# Mutating a minibinder against an archaeal TerB family protein

The target is a TerB family tellurite resistance protein from Archaea.

Target sequence: MALEPSRGLYLYLRTLNEALGDGIVTNDEAQILKVLANALGVRPSETAECLSVARGESVNPFDELEEDYSGHRMGDVTTYQTALIAALDDEVISEDEWSMLNSLRTLIGLQKDQHTMIEEAIRSMEDVDRTGLRRIERLNRFNTVCPY

Starting minibinder: NKLKELLYQEYDQSFYGVPKLKVLDGVDFDDEEDVEKAKKKYKKLKKEHEKIFEKRLKKIESQ

Co-folded model of the target and the binder:
């Protein structure tokens, strides 16, 4: 299956590459990747092919396009916010999760003080609201009714 | 082009990150009126930020 380059696919693949590091994706990393795939519109068939690409078993669709996709794009902060919410719902961010988050932050050009602002905003939210919804579930609900 | 890139980054950081979280926090998603109020608030903030961004971009492009 050939992957069509897109911003969402690029960010997902680069985050997956970081998670795979030594060839093992931890449970915490897998949860973040699942949330990112949904937020970035990366379909299950595409995530399977991304894994093949990250393992070197298939051609990377960005091999000669890296400069076209480097740098900050509109919406990248929302992508990072989503990843950070997913990591914080487990209350403790593991070292592997931090490695992924820092890689994504650096990739999109987000500074450490901007990360701090986002983290503080997330932590100020109710962990579970009156109706039993976690932060990530509330964000997904809001994005459904107000996708822009 | 460096200036344009920094402006996009500043706009994205100031609007799409923190303001959306502030608007959706405390919303009762089973209450249609509450959801609609939050949606209107977010759209208003987005429109205000887009106007500011467009003015700043036009100023840079005219230089």

Every structure and change in binding described here is predicted, not measured.

## Round 1: K20L and K46M

The K20L/K46M variant is predicted to be far less able to bind the target than the starting design, which remains the incumbent. Binder K20, in helix 1, lies against target F142 and hydrogen-bonds to N143, while binder K46, in helix 2, rests on target Y148. Leucine cannot make that hydrogen bond, which may matter, but the variant cannot be placed reliably enough to check.

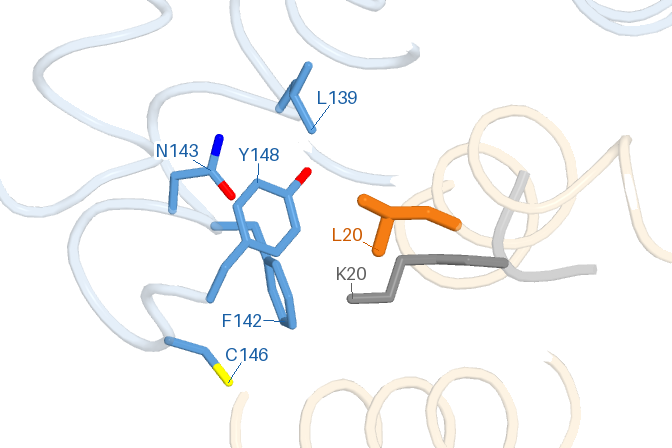
K20L near target F142, N143 and C146, with the old side chain gray, the new one orange and target residues blue. Throughout, dashed lines are the polar contacts of just the one model drawn; the discussion ignores those that don't recur across predictions.

## Round 2: V18W and Y42F

For V18W/Y42F, predicted affinity stays about level with the incumbent. In helix 1, W18 keeps valine's contact with target M117 and trades A121 for I118. In helix 2, F42 still meets target F142 and C146 but loses Y148. Both changes may be harmless, or they may cancel. Neither is kept.

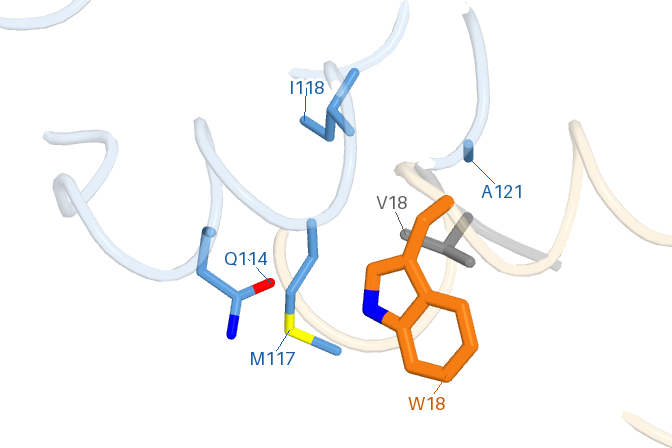
V18W beside target Q114, M117, I118 and A121.

## Round 3: Y8I and H49Y

In the predictions, Y8I with H49Y appears to boost binding, and the pair becomes the incumbent. Binder Y8 only grazes target H72 and M74, and I8 has no stable contact. Nor does position 49, in helix 2, before or after.

Elsewhere, binder S14 gains a hydrogen bond to target Q114 and binder F15 reaches target M117, while binder Q9 loses its bond to the target G109 backbone. The effect may be indirect, as contacts at the mutated sites do not explain it.

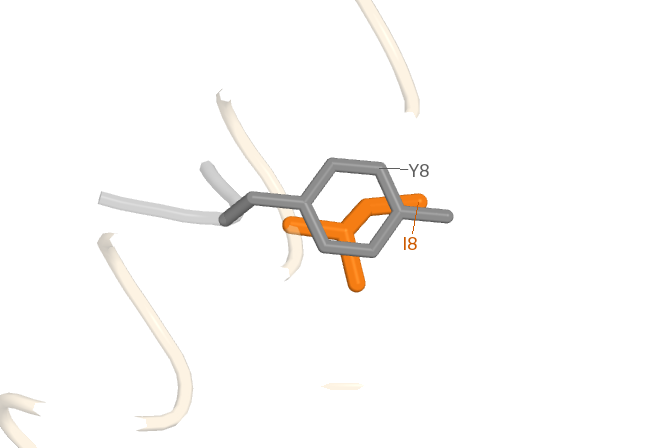
Y8I, with the old binder overlaid on the new pose and no target residue near enough to draw.

## Round 4: V18F and K46Y

With V18F and K46Y in place, the binder is expected to roughly match the incumbent, so neither is carried forward. Binder V18 touches target M117 and I118, whereas F18 spreads across Q81, I85, I118, A121, I122 and M125. Binder position 46 goes from brushing target Y148 to lying against M74 and G75. The pose shifts, though, and the recently gained contacts of binder S14 and F15 disappear, perhaps offsetting the extra packing.

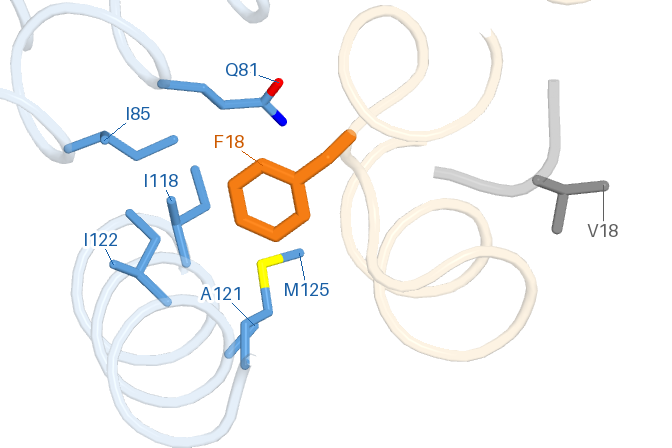
V18F among target Q81, I85, I118 and M125, with the old binder overlaid on the new pose.

## Round 5: L24D and G26E

L24D with G26E is predicted to leave the binder far less able to bind, and the incumbent stays. Binder L24, at the end of helix 1, nestles among target M125, R138, L139 and F142. The backbone of binder G26, in the loop, hydrogen-bonds to target D129 and R130.

No trustworthy pose emerges for the variant. A carboxylate would plausibly be costly in that largely hydrophobic patch, and glutamate could strain the loop or repel target D129.

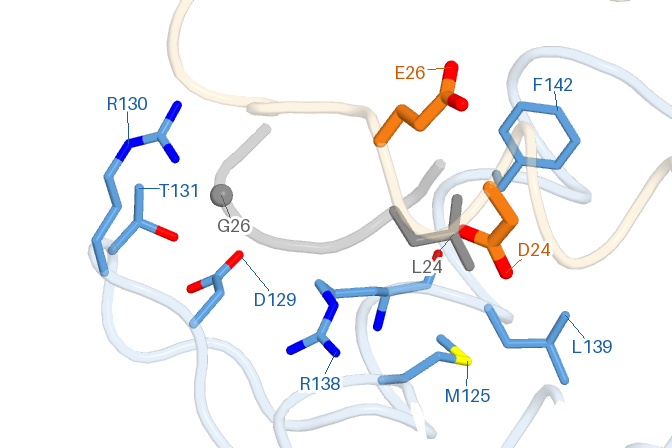
L24D and G26E near target M125, D129, R130, L139 and F142.

## Round 6: L24Y and Y49D

For L24Y/Y49D, computed affinity falls sharply, and the pair is dropped. Binder Y24 retains target M125, L139 and F142 but loses R138, and binder S14, F15 and V18 also shed contacts. Position 49 still has no lasting partner. The tyrosine hydroxyl may suit the patch poorly, or aspartate, a weak helix former, may unsettle helix 2.

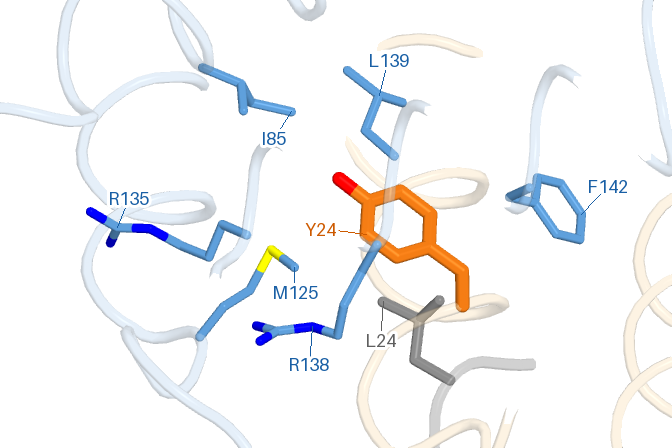
L24Y near target M125, R138, L139 and F142, with the old binder overlaid on the new pose.

## Round 7: Q13F and L24W

As modelled, Q13F with L24W appears to boost binding greatly, and both join the incumbent. Binder Q13 has no stable contact going in, while F13 lies against Q114, M117 and I118 on a target helix. Binder W24 meets the same target residues as leucine: M125, R138, L139 and F142. Covering methionine and isoleucine with a phenyl ring is a plausible source of the gain, although this round cannot separate the mutations.

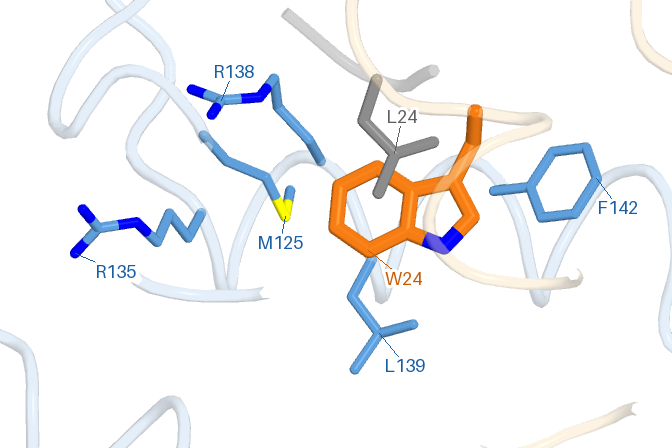
L24W beside target M125, R138, L139 and F142.

## Round 8: F13T and W24V

With F13T and W24V, the binder is predicted to underperform the incumbent by a wide margin, and both are discarded. Binder T13 hydrogen-bonds to target Q114 but no longer reaches M117 or I118, and binder V24 loses target M125. Both replacements are small and beta-branched, so they probably bury less surface and may also weaken helix 1.

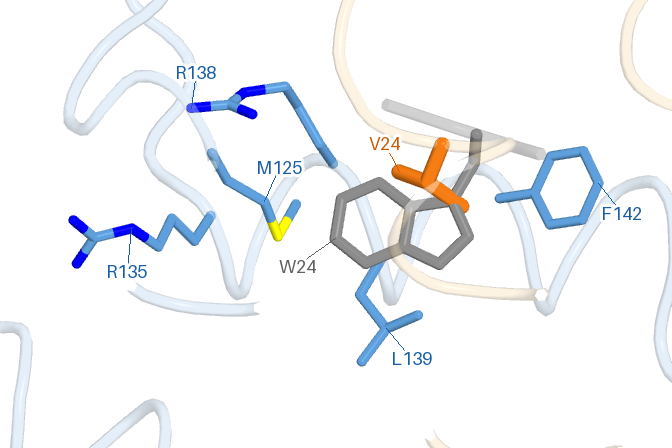
W24V beside target M125, R138, L139 and F142.

## Round 9: F13L and Y16F

The F13L/Y16F variant is expected to bind less well than the incumbent and is not kept. Binder L13 keeps target Q114 but exchanges M117 and I118 for V77 and L110. One helical turn along, F16 preserves the backbone hydrogen bond to target Q81 and adds contacts with V77 and Y148. Hydrophobicity alone may be insufficient at position 13, where the ring's reach and shape could count.

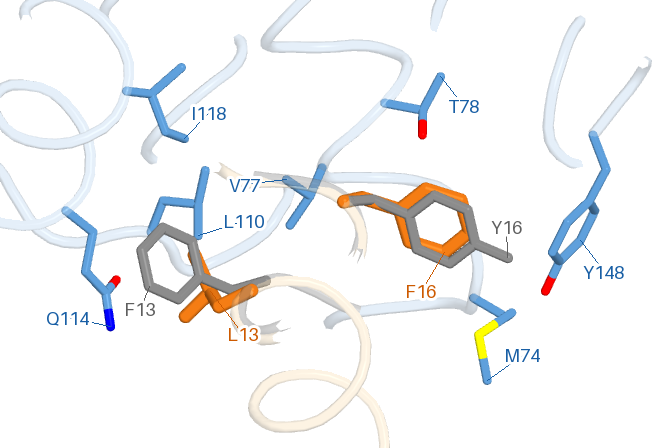
F13L and Y16F with target V77, L110, Q114, I118 and Y148.

## Round 10: Q9N and D12H

For Q9N/D12H, predicted affinity drops far below that of the incumbent, which stands. In helix 1, binder D12 hydrogen-bonds to target H72 and the backbone of G75, D76 and V77. A target helix begins here, and its exposed backbone NH groups should suit a carboxylate.

Binder H12 loses those bonds and simply leans on target R73 and M74. The shorter N9 bonds to target H72 but gives up glutamine's bonds to G109 and Q114. Either loss could be responsible.

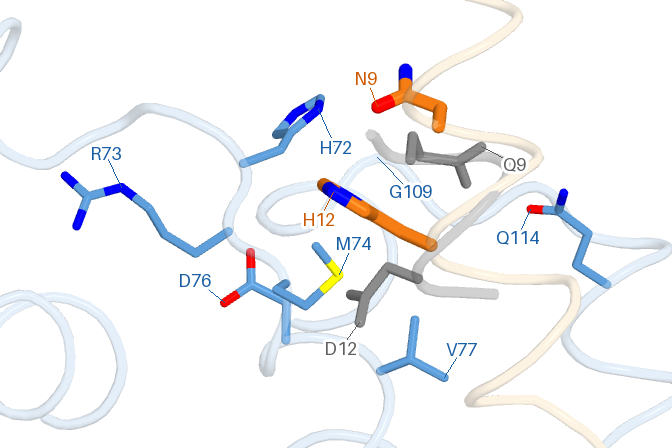
D12H and Q9N with target H72, M74, D76, V77, G109 and Q114.

## Round 11: F13Q and D25N

By the predictions, F13Q with D25N appears to compromise binding severely, so the incumbent is unchanged. Binder Q13 sits against target V77, L110 and Q114, giving up the ring's hold on M117 and I118. In the binder loop, N25 touches target M125 just as aspartate does. This points toward position 13 again, though removing the charge at 25 could contribute.

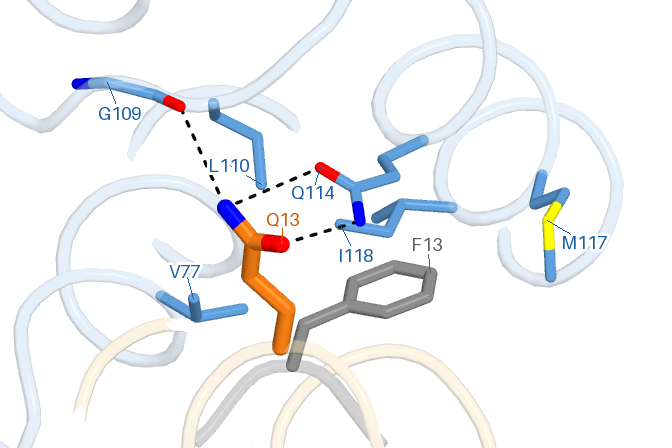
F13Q among target V77, L110, Q114, M117 and I118.

## Round 12: W24L and Y42F

Carrying W24L and Y42F, the binder roughly matches the incumbent in predicted affinity and does not replace it. Binder L24 keeps target R138, L139 and F142 but loses M125, which binder L21 picks up. Binder F42 again loses target Y148. Since leucine seems adequate at 24 here, F13 is the likelier source of the gain in round 7.

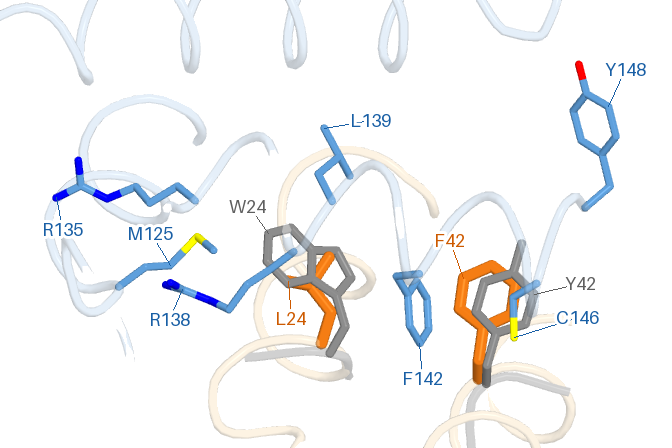
W24L and Y42F with target M125, L139, F142, C146 and Y148.

## Round 13: Q9K and D12N

Q9K with D12N is predicted to leave the binder much less able to bind, and neither is retained. Binder K9 touches target H72 and G109 without glutamine's hydrogen bonds. Binder N12 bonds to the backbone of target R73 and G75, but no longer to H72, D76 or V77. Asparagine is about the size of aspartate, so the bonding pattern may matter more than bulk, but position 9 again changes alongside it.

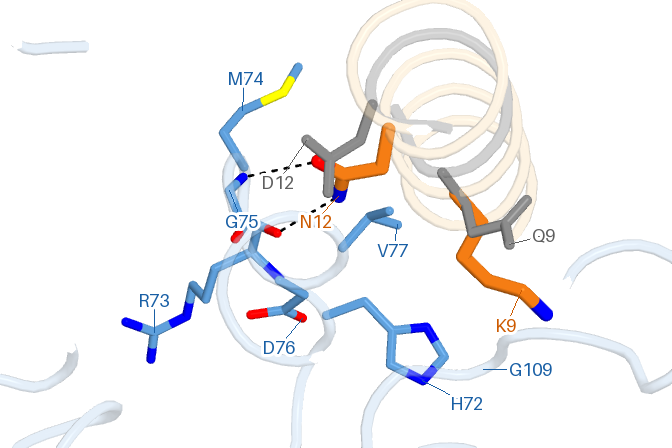
D12N and Q9K with target H72, R73, G75, D76, V77 and G109.

## Round 14: Y16S and L21V

For Y16S/L21V, modelled affinity falls, and the incumbent holds. Binder S16 keeps the backbone bond to target Q81 and adds V77, while binder V21 keeps target Q81 and adds M125. These local contacts do not explain the decline. Losses farther away might, including binder K20's bond to target N143 and binder K46's contact with target Y148.

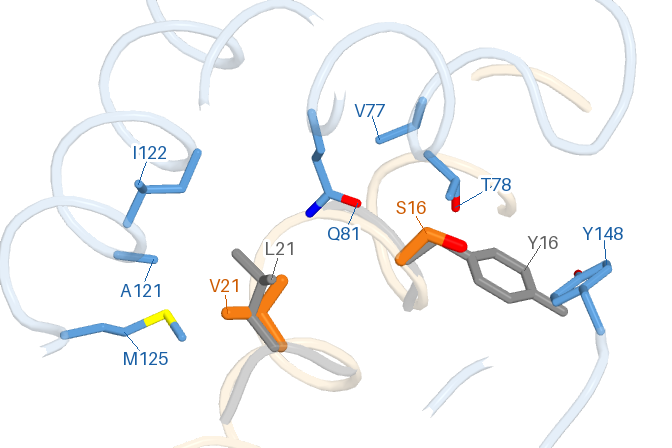
Y16S and L21V with target V77, Q81 and M125.

## Round 15: D12S and Y16G

As computed, D12S with Y16G appears to be about neutral, and the pair is not adopted. Binder S12 loses aspartate's bond to target H72 but bonds to the backbone of M74, D76 and V77. Binder G16 needs no side chain to keep its backbone bond to target Q81.

A negative charge at 12 therefore seems dispensable in this setting. Unlike histidine and asparagine, serine preserves the bonds to target D76 and V77, which may be the important ones.

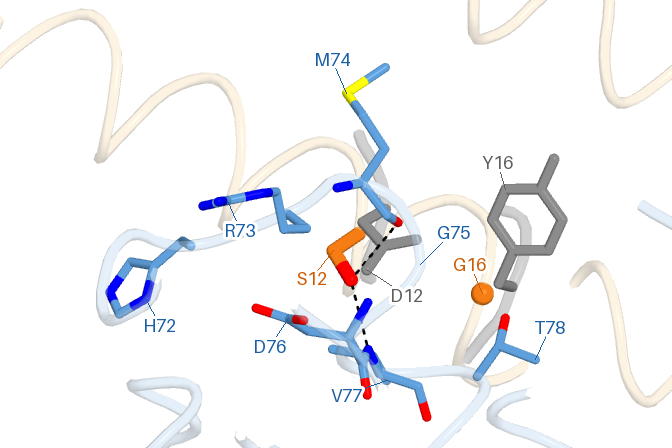
D12S and Y16G with target H72, M74, D76 and V77.

## Round 16: E5T and A38M

With E5T and A38M in place, the binder is predicted to outperform the incumbent and takes its place. Binder position 5 has no persistent contact either way. In helix 2, A38 hardly reaches target F142, whereas the longer, flexible M38 settles against the ring. Binder W24 also gains target I85, although binder V23 loses target F142. Methionine packing is the more visible explanation, but neither mutation is tested alone.

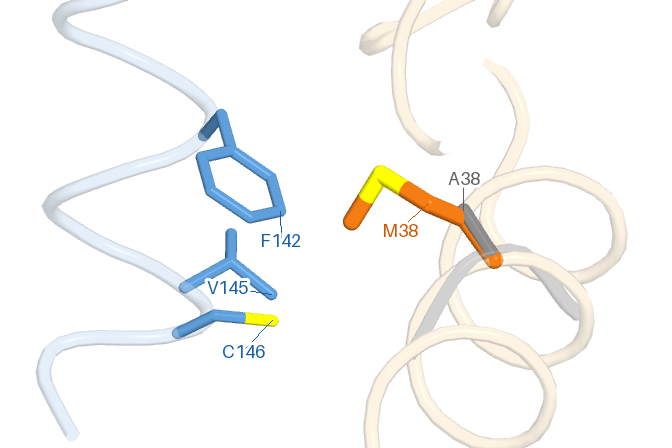
A38M beside target F142, V145 and C146.

## Round 17: Y16W and D25F

The Y16W/D25F variant is expected to be far less able to bind and is set aside. Binder W16 keeps the backbone bond to target Q81 and adds V77, and binder F25 touches target S124 as well as M125. Meanwhile, binder Q9 and Y42 lose their hydrogen bonds to target Q114 and Y148, respectively. The added bulk may disturb the fit, or the loop may prefer aspartate.

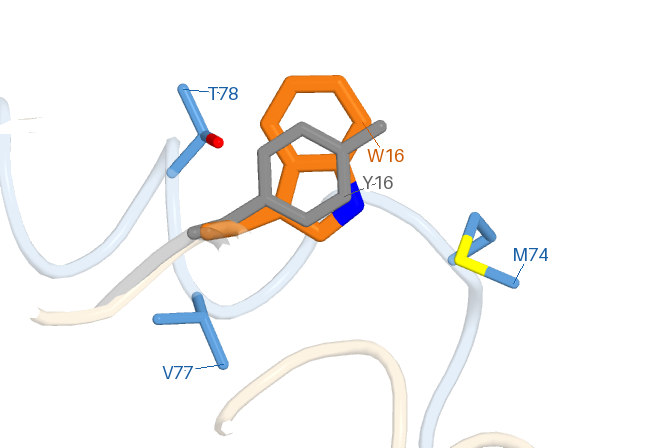
Y16W near target M74, V77 and T78.

## What this target wants from a binder

The best design overall is the incumbent from round 16. It carries E5T, Y8I, Q13F, L24W, A38M and H49Y, has a confidently modelled interface, and is predicted to bind far better than the start.

Final sequence: NKLKTLLIQEYDFSFYGVPKLKVWDGVDFDDEEDVEKMKKKYKKLKKEYEKIFEKRLKKIESQ

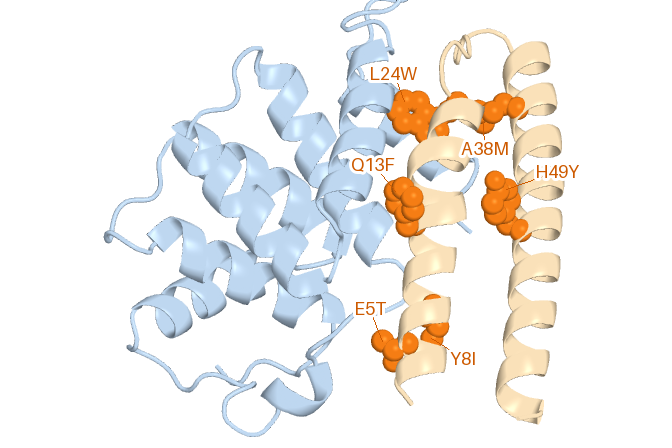
The final complex, with the target pale blue, the binder pale orange and side chains that differ from the start as orange spheres.

The predictions favor hydrophobic cover in two places. One is target M117 and I118, best served by phenylalanine at binder position 13. The other surrounds target L139 and F142, where tryptophan or leucine suits binder position 24, supported by F29, M38 and an aromatic ring at 42.

They also favor well-placed polar groups: glutamine at binder position 9, bonding to target G109 and Q114, and aspartate, or possibly serine, at 12, bonding to the backbone of target D76 and V77. Binder positions 16 and 17 hold target Q81 through their backbone, and larger rings at 18 bring no evident benefit.

Because the mutations come in pairs, what to avoid is an inference. The predictions disfavor losing the ring at 13, placing aspartate, tyrosine or valine at 24, and disrupting the hydrogen bonds of 9 and 12 together. They also suggest caution in replacing binder K20 or D25.